# Nanobody edits against a MarR-type helix-turn-helix protein

## Sequences and site

Target: MDNLRPLLKLKACRSILALKDVTQEWYISKLAGQSEATYVFTTCLVRKLQNLGLVECKPKGRAKIVKLTEKGMSLANSLEDMVKLTKLSANP

Starting nanobody: EVQLQASGGGLVQAGGSLRLSCAASRSISSFWYMGWYRQAPGKQRELVASIFRRGLTNYPDSVKGRFAISRDNAENTVYLQMNSLKPEDTAVYYCNTQEKWGDAFWGQGTQVTVSS

A model of the two together, with the target as the first chain:
């Protein structure tokens, strides 16, 4: 439970779900902007995700590029399913 | 440099099936990501299936259970099996591959038209 709790915060979930779009080049400030989070929050989140084997990072110039691992994509899929279960469906 | 050639589109009646192929100009076993996307007129391009190097597959709810992505490393080809097709599946379908820390490559589109 200790590793899960910080990942269930709203801005953490937004960040993890944004990373599912593999067609985007996710550097830290772009991810923070998309998630409506601070740069510091996002940097700390990415470090936690990296320590859990959920993302990998590569320097590119002065930026750091972040990508989900396959384990991270599996987590992101589970989070997306949880979000969908909390949404109200429109009736036919 | 990677060239991708998508094929297998066409006209099919609702409820029918098609198999799309995406042939690559080099070995697909090294690609981190392979995906199929579609774009209908006036809409944004959307993911319909993806497969990662180690085999994780992803599908949006709109096609889950009806579409299946697979690959054949010997033929350097990625497939999209589309079953139970609906008129809403009408679109141009594109394949895409990516090296993990390199460039993305896109194929030419193949038209899929599903008549009612």
């Amino acid at each position: 439970m200790d590793n899960l709790r910080p990942l269930l915060k709203l801005k953490a979930c937004r960040s993890i779900l944004a990373l599912k779009d593999v067609t985007q080049e996710w550097y830290i400030s772009k991810l923070a902007g998309q998630s409506e989070a601070t740069y510091v929050f996002t940097t700390c989140l990415v470090r936690k995700l990296q320590n859990l084997g959920l993302v990998e990072c590569k320097p590119k110039g002065r930026a750091k590029i972040v990508k989900l691992t396959e384990k991270g994509m599996s987590l992101a899929n589970s989070l997306e399913d949880m979000v969908k279960l909390t949404k109200l469906s429109a009736n036919p | 440099e990677v060239q991708l050639q998508a094929s297998g589109g066409g006209l099919v009646q609702a409820g029918g099936s098609l198999r799309l192929s995406c042939a690559a100009s080099r070995s697909i076993s090294s690609f981190w990501y392979m995906g199929w996307y579609r774009q209908a007129p006036g809409k944004q391009r959307e993911l319909v299936a993806s497969i990662f190097r180690r085999g994780l597959t992803n599908y949006p709810d709109s096609v889950k259970g009806r579409f299946a992505i697979s690959r054949d490393n010997a033929e350097n080809t990625v497939y999209l099996q589309m079953n139970s097709l609906k008129p809403e599946d009408t679109a141009v379908y594109y394949c895409n591959t990516q090296e993990k820390w390199g460039d993305a490559f896109w194929g030419q589109g193949t038209q899929v038209t599903v008549s009612s």

The target was an HTH MarR-type domain-containing protein from unclassified Candidatus Micrarchaeota, possibly a single domain of it. Residues are numbered sequentially along each chain, without an antibody numbering scheme. All structures and binding outcomes described here were computed by a model, and none was measured experimentally.

The site spanned a target loop carrying Val22 and Thr23, strands carrying Glu56 and Lys67, and a helical face running from Glu70 through Met73, Ser74 and Asn77 to Lys84. In the starting model, the nanobody's CDR1 lay against Val22, CDR2 followed the helix, and CDR3 reached across the strands. Edits always refer to nanobody residues, and each round was built on and compared with the running best, initially the starting design.

## The CDR2 face and its neighbors

Round 1 introduced Tyr33→Asn/Phe52→Gln and was predicted to impair binding severely. Tyr33 in CDR1 had rested on target Val22, and Phe52 in CDR2 on target Glu70 and Met73. The variant could not be placed on the target with confidence. Polar amides are plausibly poor partners for valine and methionine, although the two edits could not be judged separately.

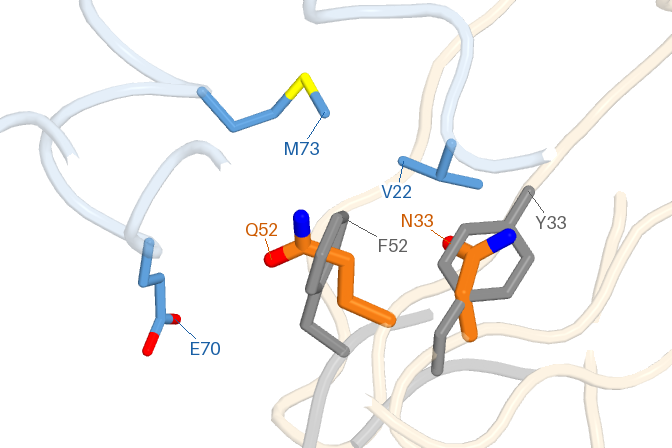
Tyr33→Asn/Phe52→Gln near target Val22, Glu70 and Met73, with old side chains in gray, new ones in orange and target residues in blue. Dashes in these pictures mark polar contacts in a single prediction; a bond that most other predictions lack is treated as absent in the text.

In round 2, Leu56→Gly/Gln98→Glu underperformed in silico by a wide margin. Leu56 in CDR2 had lain against target Glu70 and Met73, while Gln98 in CDR3 had hydrogen-bonded to the backbone of target Val22. No reliable complex emerged. Glycine removes the leucine's packing surface and charged glutamate lacks the donor group of glutamine, so either edit could have been costly.

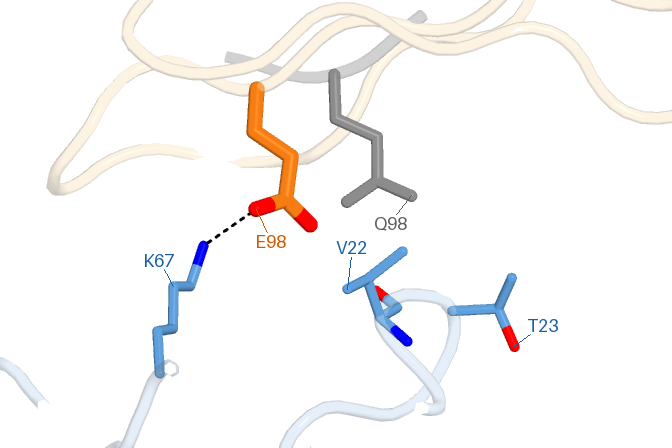
Gln98→Glu beside target Val22, Thr23 and Lys67.

Round 3 tested Arg53→Lys, which left predicted binding essentially unchanged. Both versions of this CDR2 residue only grazed target Glu70, consistent with a peripheral position. Elsewhere, nanobody Lys64 came close to the like-charged target Lys84. The edit was not retained.

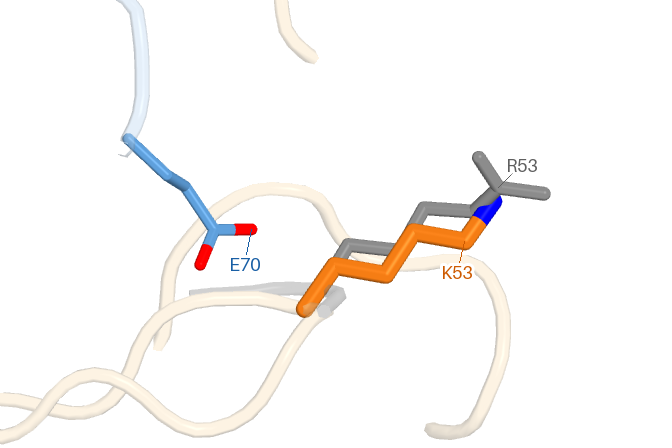
Arg53→Lys beside target Glu70.

With Leu56→Gly/Lys100→Arg in round 4, the nanobody was predicted to bind more weakly. Lys100 in CDR3 had formed a salt bridge with target Glu56 and a backbone hydrogen bond to target Lys67. Arginine preserved the charge, but the binding orientation became uncertain. Removal of the Leu56 side chain, shared with round 2, was a plausible cause, though it was not tested alone.

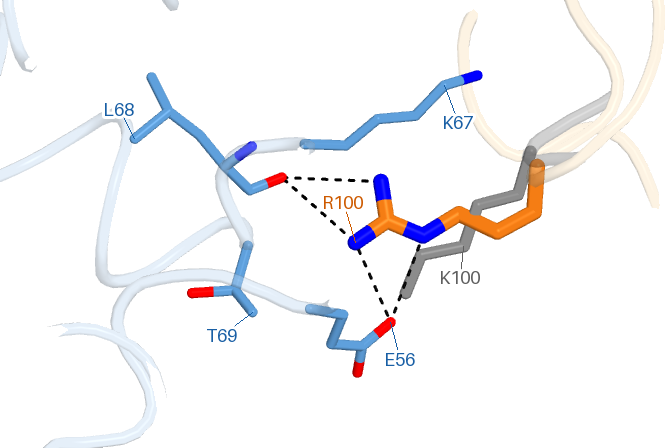
Lys100→Arg with target Glu56, Lys67, Leu68 and Thr69.

The edit in round 5, Phe52→Asn, was predicted to destabilize the complex greatly. The phenyl ring had covered target Glu70 and Met73, and with asparagine in its place the model found no dependable fit. This single edit showed the position's sensitivity and suggested a need for a larger, nonpolar side chain.

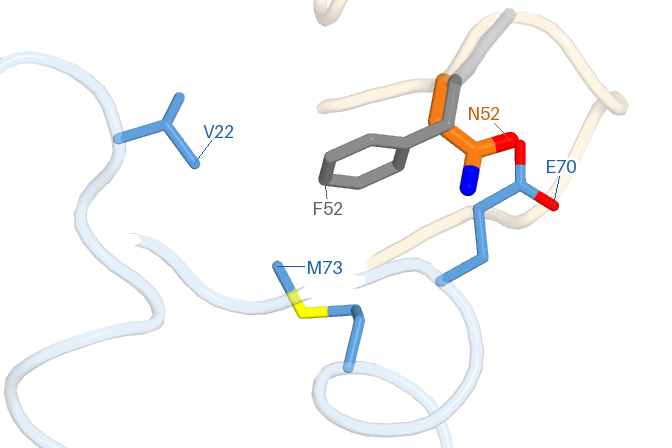
Phe52→Asn with target Val22, Glu70 and Met73.

Round 6 combined Phe52→Glu/Arg54→Asp and strongly underperformed in silico. Arg54 in CDR2 had joined Phe52 against target Glu70, to which it also made a backbone hydrogen bond. The variant's placement was unresolved. Two new carboxylates near a glutamate would be expected to repel it, on top of the loss of the ring. The starting design remained the running best.

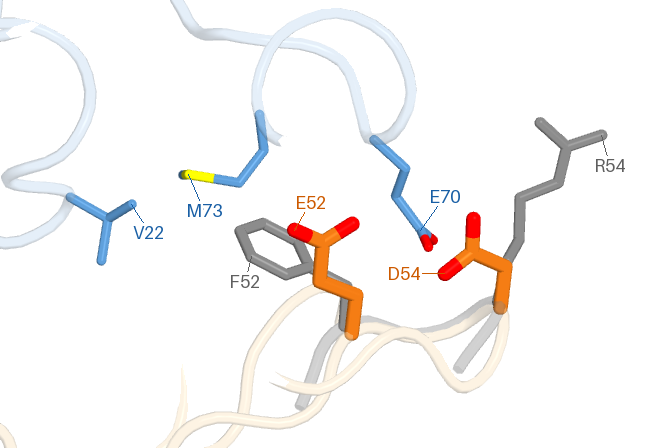
Phe52→Glu/Arg54→Asp, laid onto the earlier design's pose, with target Val22, Glu70 and Met73.

## CDR2 along the target helix

Round 7 introduced Asn58→Thr and was predicted to improve binding. This CDR2 residue hydrogen-bonded to target Asn77 both before and after the edit, so the contact itself did not explain the gain. Threonine is branched and well suited to β-strands, and may have presented its polar group from a steadier backbone. The variant became the running best, and in its model Leu56 rested mainly on target Met73.

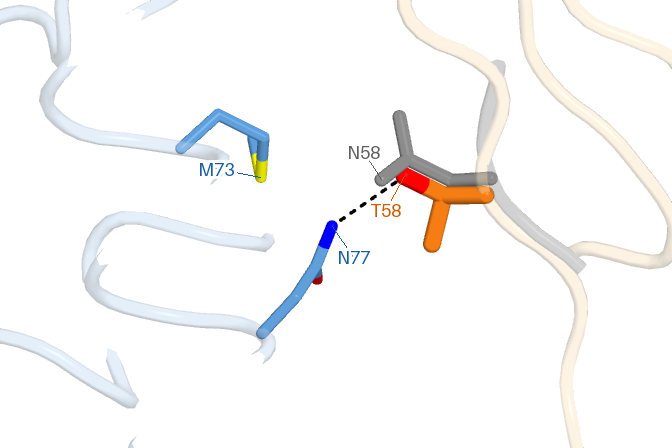
Asn58→Thr beside target Met73 and Asn77.

In round 8, Tyr33→Asn/Leu56→His was predicted to bind far more weakly. The original residues had covered target Val22 and Met73, respectively, and the variant yielded no trustworthy arrangement. As in round 1, more polar groups had been set against nonpolar target side chains at two places at once.

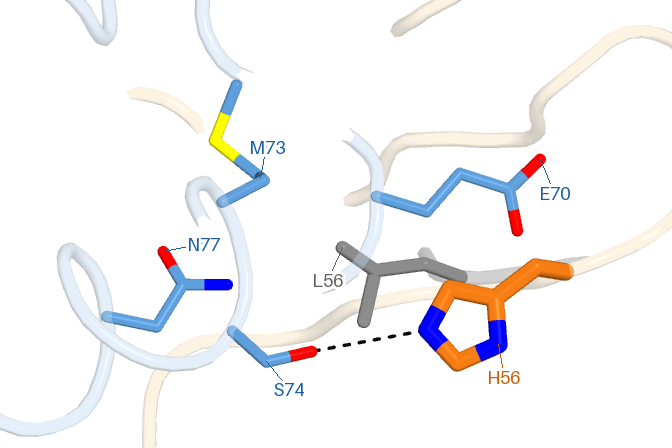
Leu56→His with target Glu70, Met73, Ser74 and Asn77.

Round 9 paired Arg54→Leu/Leu56→Ile, which underperformed in silico. Leu54 preserved the arginine's packing and backbone hydrogen bond with target Glu70. Ile56 stayed on target Met73 and added both packing and a backbone hydrogen bond to Glu70. These contacts did not account for the decline, which may have reflected the lost positive charge near Glu70 or the altered branching at position 56.

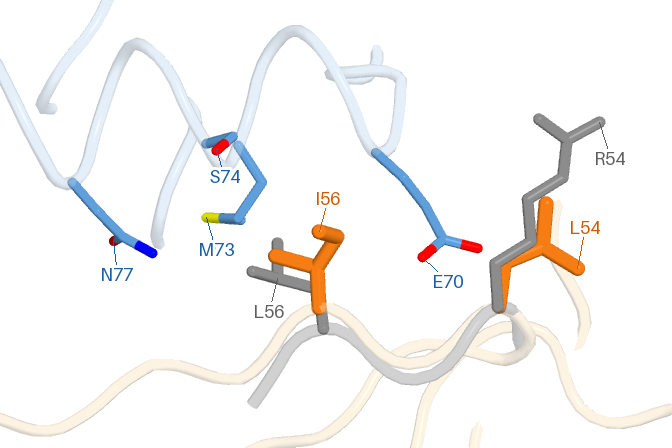
Arg54→Leu/Leu56→Ile with target Glu70, Met73, Ser74 and Asn77.

For Tyr33→Asp/Leu56→Ser, in round 10, the model predicted a large impairment of binding. The contacts of Tyr33 with target Val22 and of Leu56 with target Met73 gave way to an ill-defined complex. A charged aspartate and a small serine probably offered too little nonpolar surface. The running best still carried only Asn58→Thr.

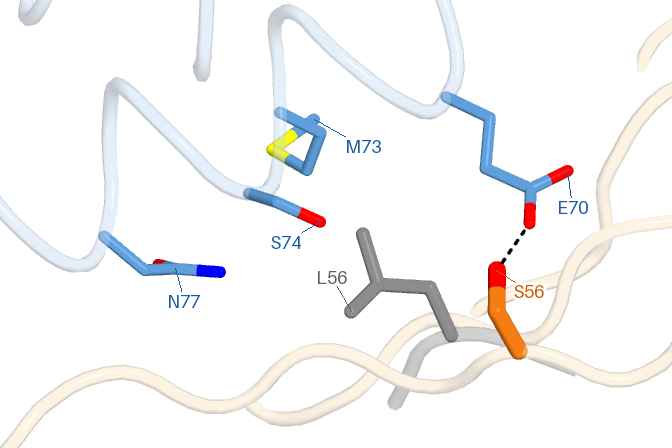
Leu56→Ser with target Glu70, Met73, Ser74 and Asn77.

## CDR1 at Val22 and the adjoining loops

Round 11 tested Tyr33→Phe and was predicted to destabilize the complex. Phenylalanine sat against target Val22 just as tyrosine had, and the missing hydroxyl had shown no hydrogen bond to the target. The contacts left the result unexplained, but greater hydrophobicity alone was evidently not enough here.

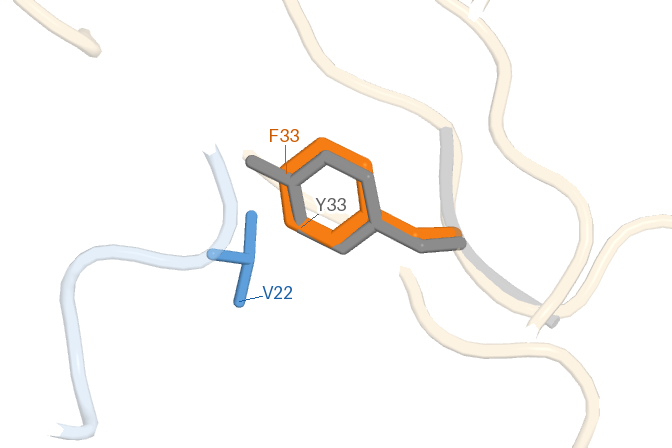
Tyr33→Phe beside target Val22.

In round 12, Arg53→Gly performed about the same in silico as the running best. Position 53 remained at the margin of target Glu70. Nearby, nanobody Gly55 gained a backbone hydrogen bond to Glu70 and Leu56 reached target Ser74, without a net benefit. Together with round 3, this suggested that the side chain at 53 contributed little. The edit was set aside.

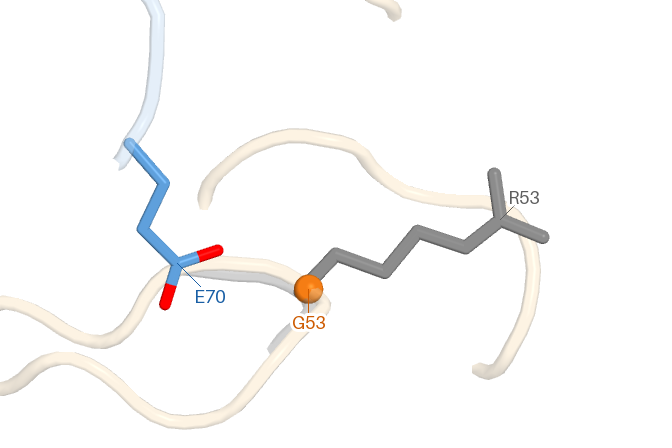
Arg53→Gly beside target Glu70.

Round 13 brought Leu56→Ile/Thr57→Asn and was predicted to impair binding. Ile56 leaned on target Glu70, whereas leucine had leaned on Met73. The adjacent CDR2 residue 57 scarcely reached target Asn77 in either form. Leaving the methionine was a possible cost, but not a full explanation, since the round 9 variant had kept that contact and also declined.

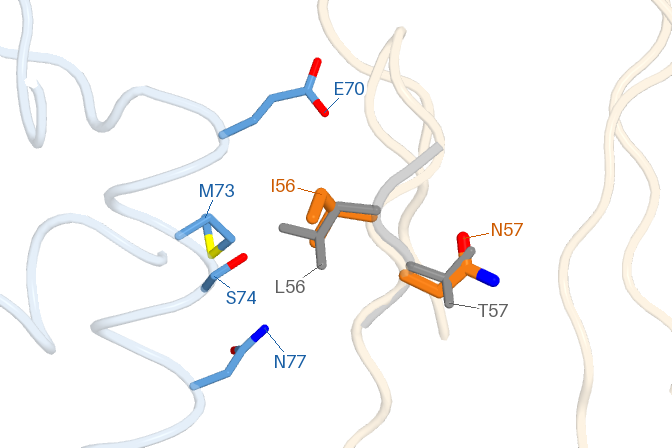
Leu56→Ile/Thr57→Asn with target Glu70, Met73, Ser74 and Asn77.

With Tyr33→Ile/Lys100→Leu in round 14, the nanobody was predicted to bind more tightly. Ile33 maintained the contact with target Val22. Leu100 gave up the lysine's packing and salt bridge with target Glu56, but kept the backbone hydrogen bond to target Lys67 and now lay along that residue. Elsewhere in the nanobody, Gly55 gained a backbone hydrogen bond to Glu70 and Leu56 reached Ser74, while Arg54 lost its packing on Glu70 and Gln98 its bond to Val22.

Aliphatic side chains may have fitted well against the valine and the hydrocarbon stem of Lys67, and removing a positive charge beside that lysine may also have helped. Neither edit could be credited alone, and both passed into the running best.

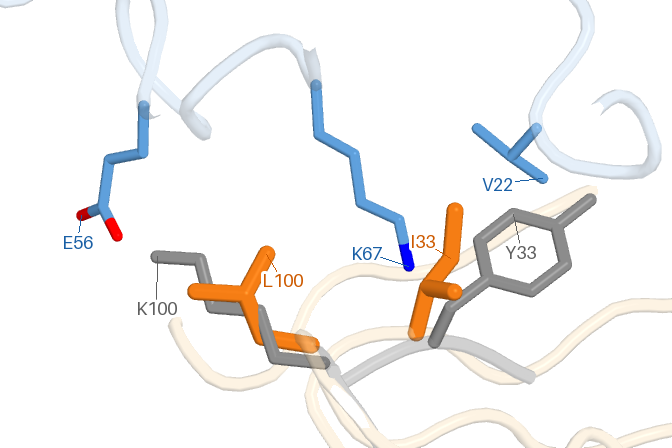
Tyr33→Ile/Lys100→Leu with target Val22, Glu56 and Lys67.

## CDR2 at Glu70 and Met73

Round 15 examined Leu56→Ile by itself, and the variant underperformed in silico. Leucine had spanned target Glu70, Met73 and Ser74. Isoleucine retained only the packing and backbone hydrogen bond with Glu70, although nanobody Arg54 settled against Glu70 again. Every variant containing Ile56 had now declined, suggesting that leucine, which branches farther from the backbone, better matched this helical surface.

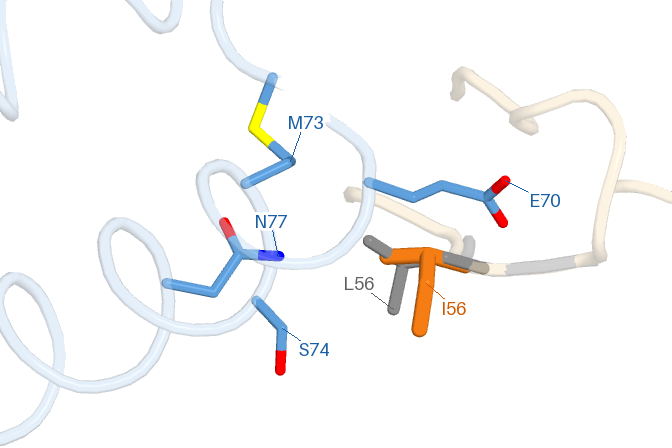
Leu56→Ile with target Glu70, Met73, Ser74 and Asn77.

In round 16, Phe52→Met/Arg53→Lys was predicted to stabilize the complex. Met52 covered target Glu70 and Met73 as the ring had, and Lys53 stayed peripheral. The hydrogen bond from nanobody Gln98 to the Val22 backbone returned, and Arg54 again packed against Glu70. Because Arg53→Lys had been neutral in an earlier background, the flexible, nonpolar methionine was the likelier contributor, though it was not isolated. Both edits were carried forward.

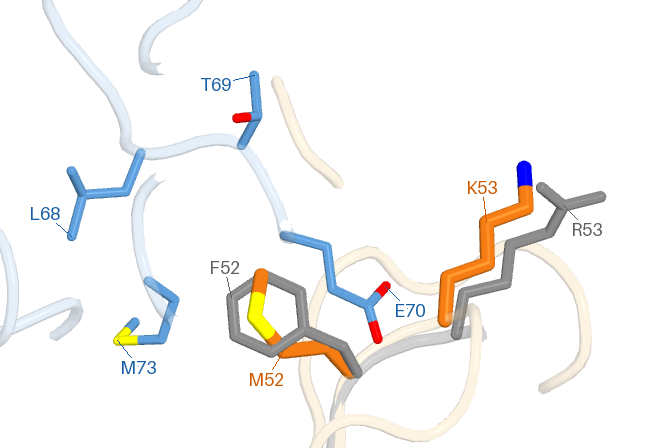
Phe52→Met/Arg53→Lys with target Leu68, Thr69, Glu70 and Met73.

Round 17 tested Met52→Phe/Lys53→Ser, which was predicted to bind more weakly. The ring occupied the same surface on target Glu70 and Met73, and Ser53 hardly engaged Glu70, but the bond between nanobody Gln98 and target Val22 disappeared. Given the earlier tolerance at position 53, this supported the inference that methionine at 52 allowed a better overall fit.

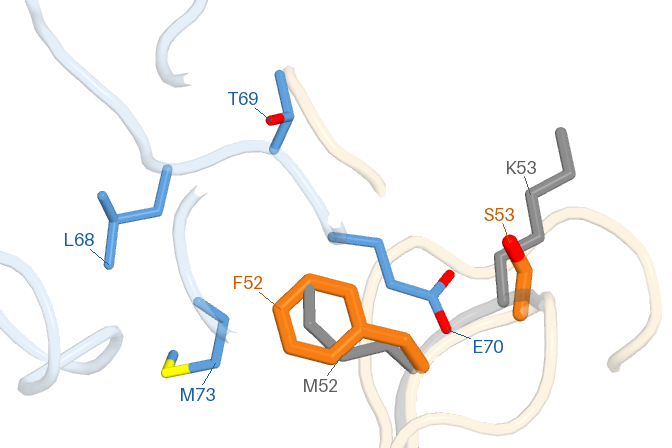
Met52→Phe/Lys53→Ser with target Leu68, Thr69, Glu70 and Met73.

## The complete interface

The best design overall came from round 16 and carried Tyr33→Ile/Phe52→Met/Arg53→Lys/Asn58→Thr/Lys100→Leu. It far outperformed the starting design in silico, and its interface was modelled with confidence.

Final nanobody: EVQLQASGGGLVQAGGSLRLSCAASRSISSFWIMGWYRQAPGKQRELVASIMKRGLTTYPDSVKGRFAISRDNAENTVYLQMNSLKPEDTAVYYCNTQELWGDAFWGQGTQVTVSS

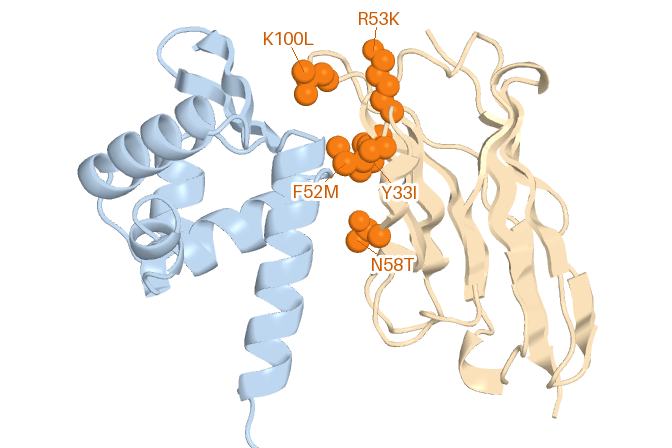
The whole final complex, with the target in pale blue, the nanobody in pale orange and side chains that differ from the start as orange spheres.

Along the target helix, the predictions favored substantial nonpolar side chains over Glu70 and Met73, with methionine at nanobody position 52 and leucine at 56. The backbone of residues 54 to 56 hydrogen-bonded to Glu70, and threonine was preferred to asparagine at 58, opposite Asn77. Position 53 appeared permissive.

At the target's loop and strands, the predictions favored Ile33 against Val22 together with Leu100 against Lys67 and Glu56, so a salt bridge at position 100 was dispensable. Gln98 hydrogen-bonded to the Val22 backbone and to Lys67. Several unedited nanobody residues completed the interface, although their importance was not tested: Trp32 on Val22 and Lys67, with a hydrogen bond to the Leu68 backbone; Tyr37 on Thr23; Trp101 across Glu56, Cys57, Lys58, Ile65 and Lys67; and Asp61 in a salt bridge with Lys84.

The predictions disfavored variants with small or polar residues at 33, 52 or 56, or with acidic residues introduced near Glu70 or at 98, though most of these were tested only in pairs. Even Tyr33→Phe and Leu56→Ile were predicted to impair binding, suggesting that this target called for the right side-chain shape as well as nonpolar character.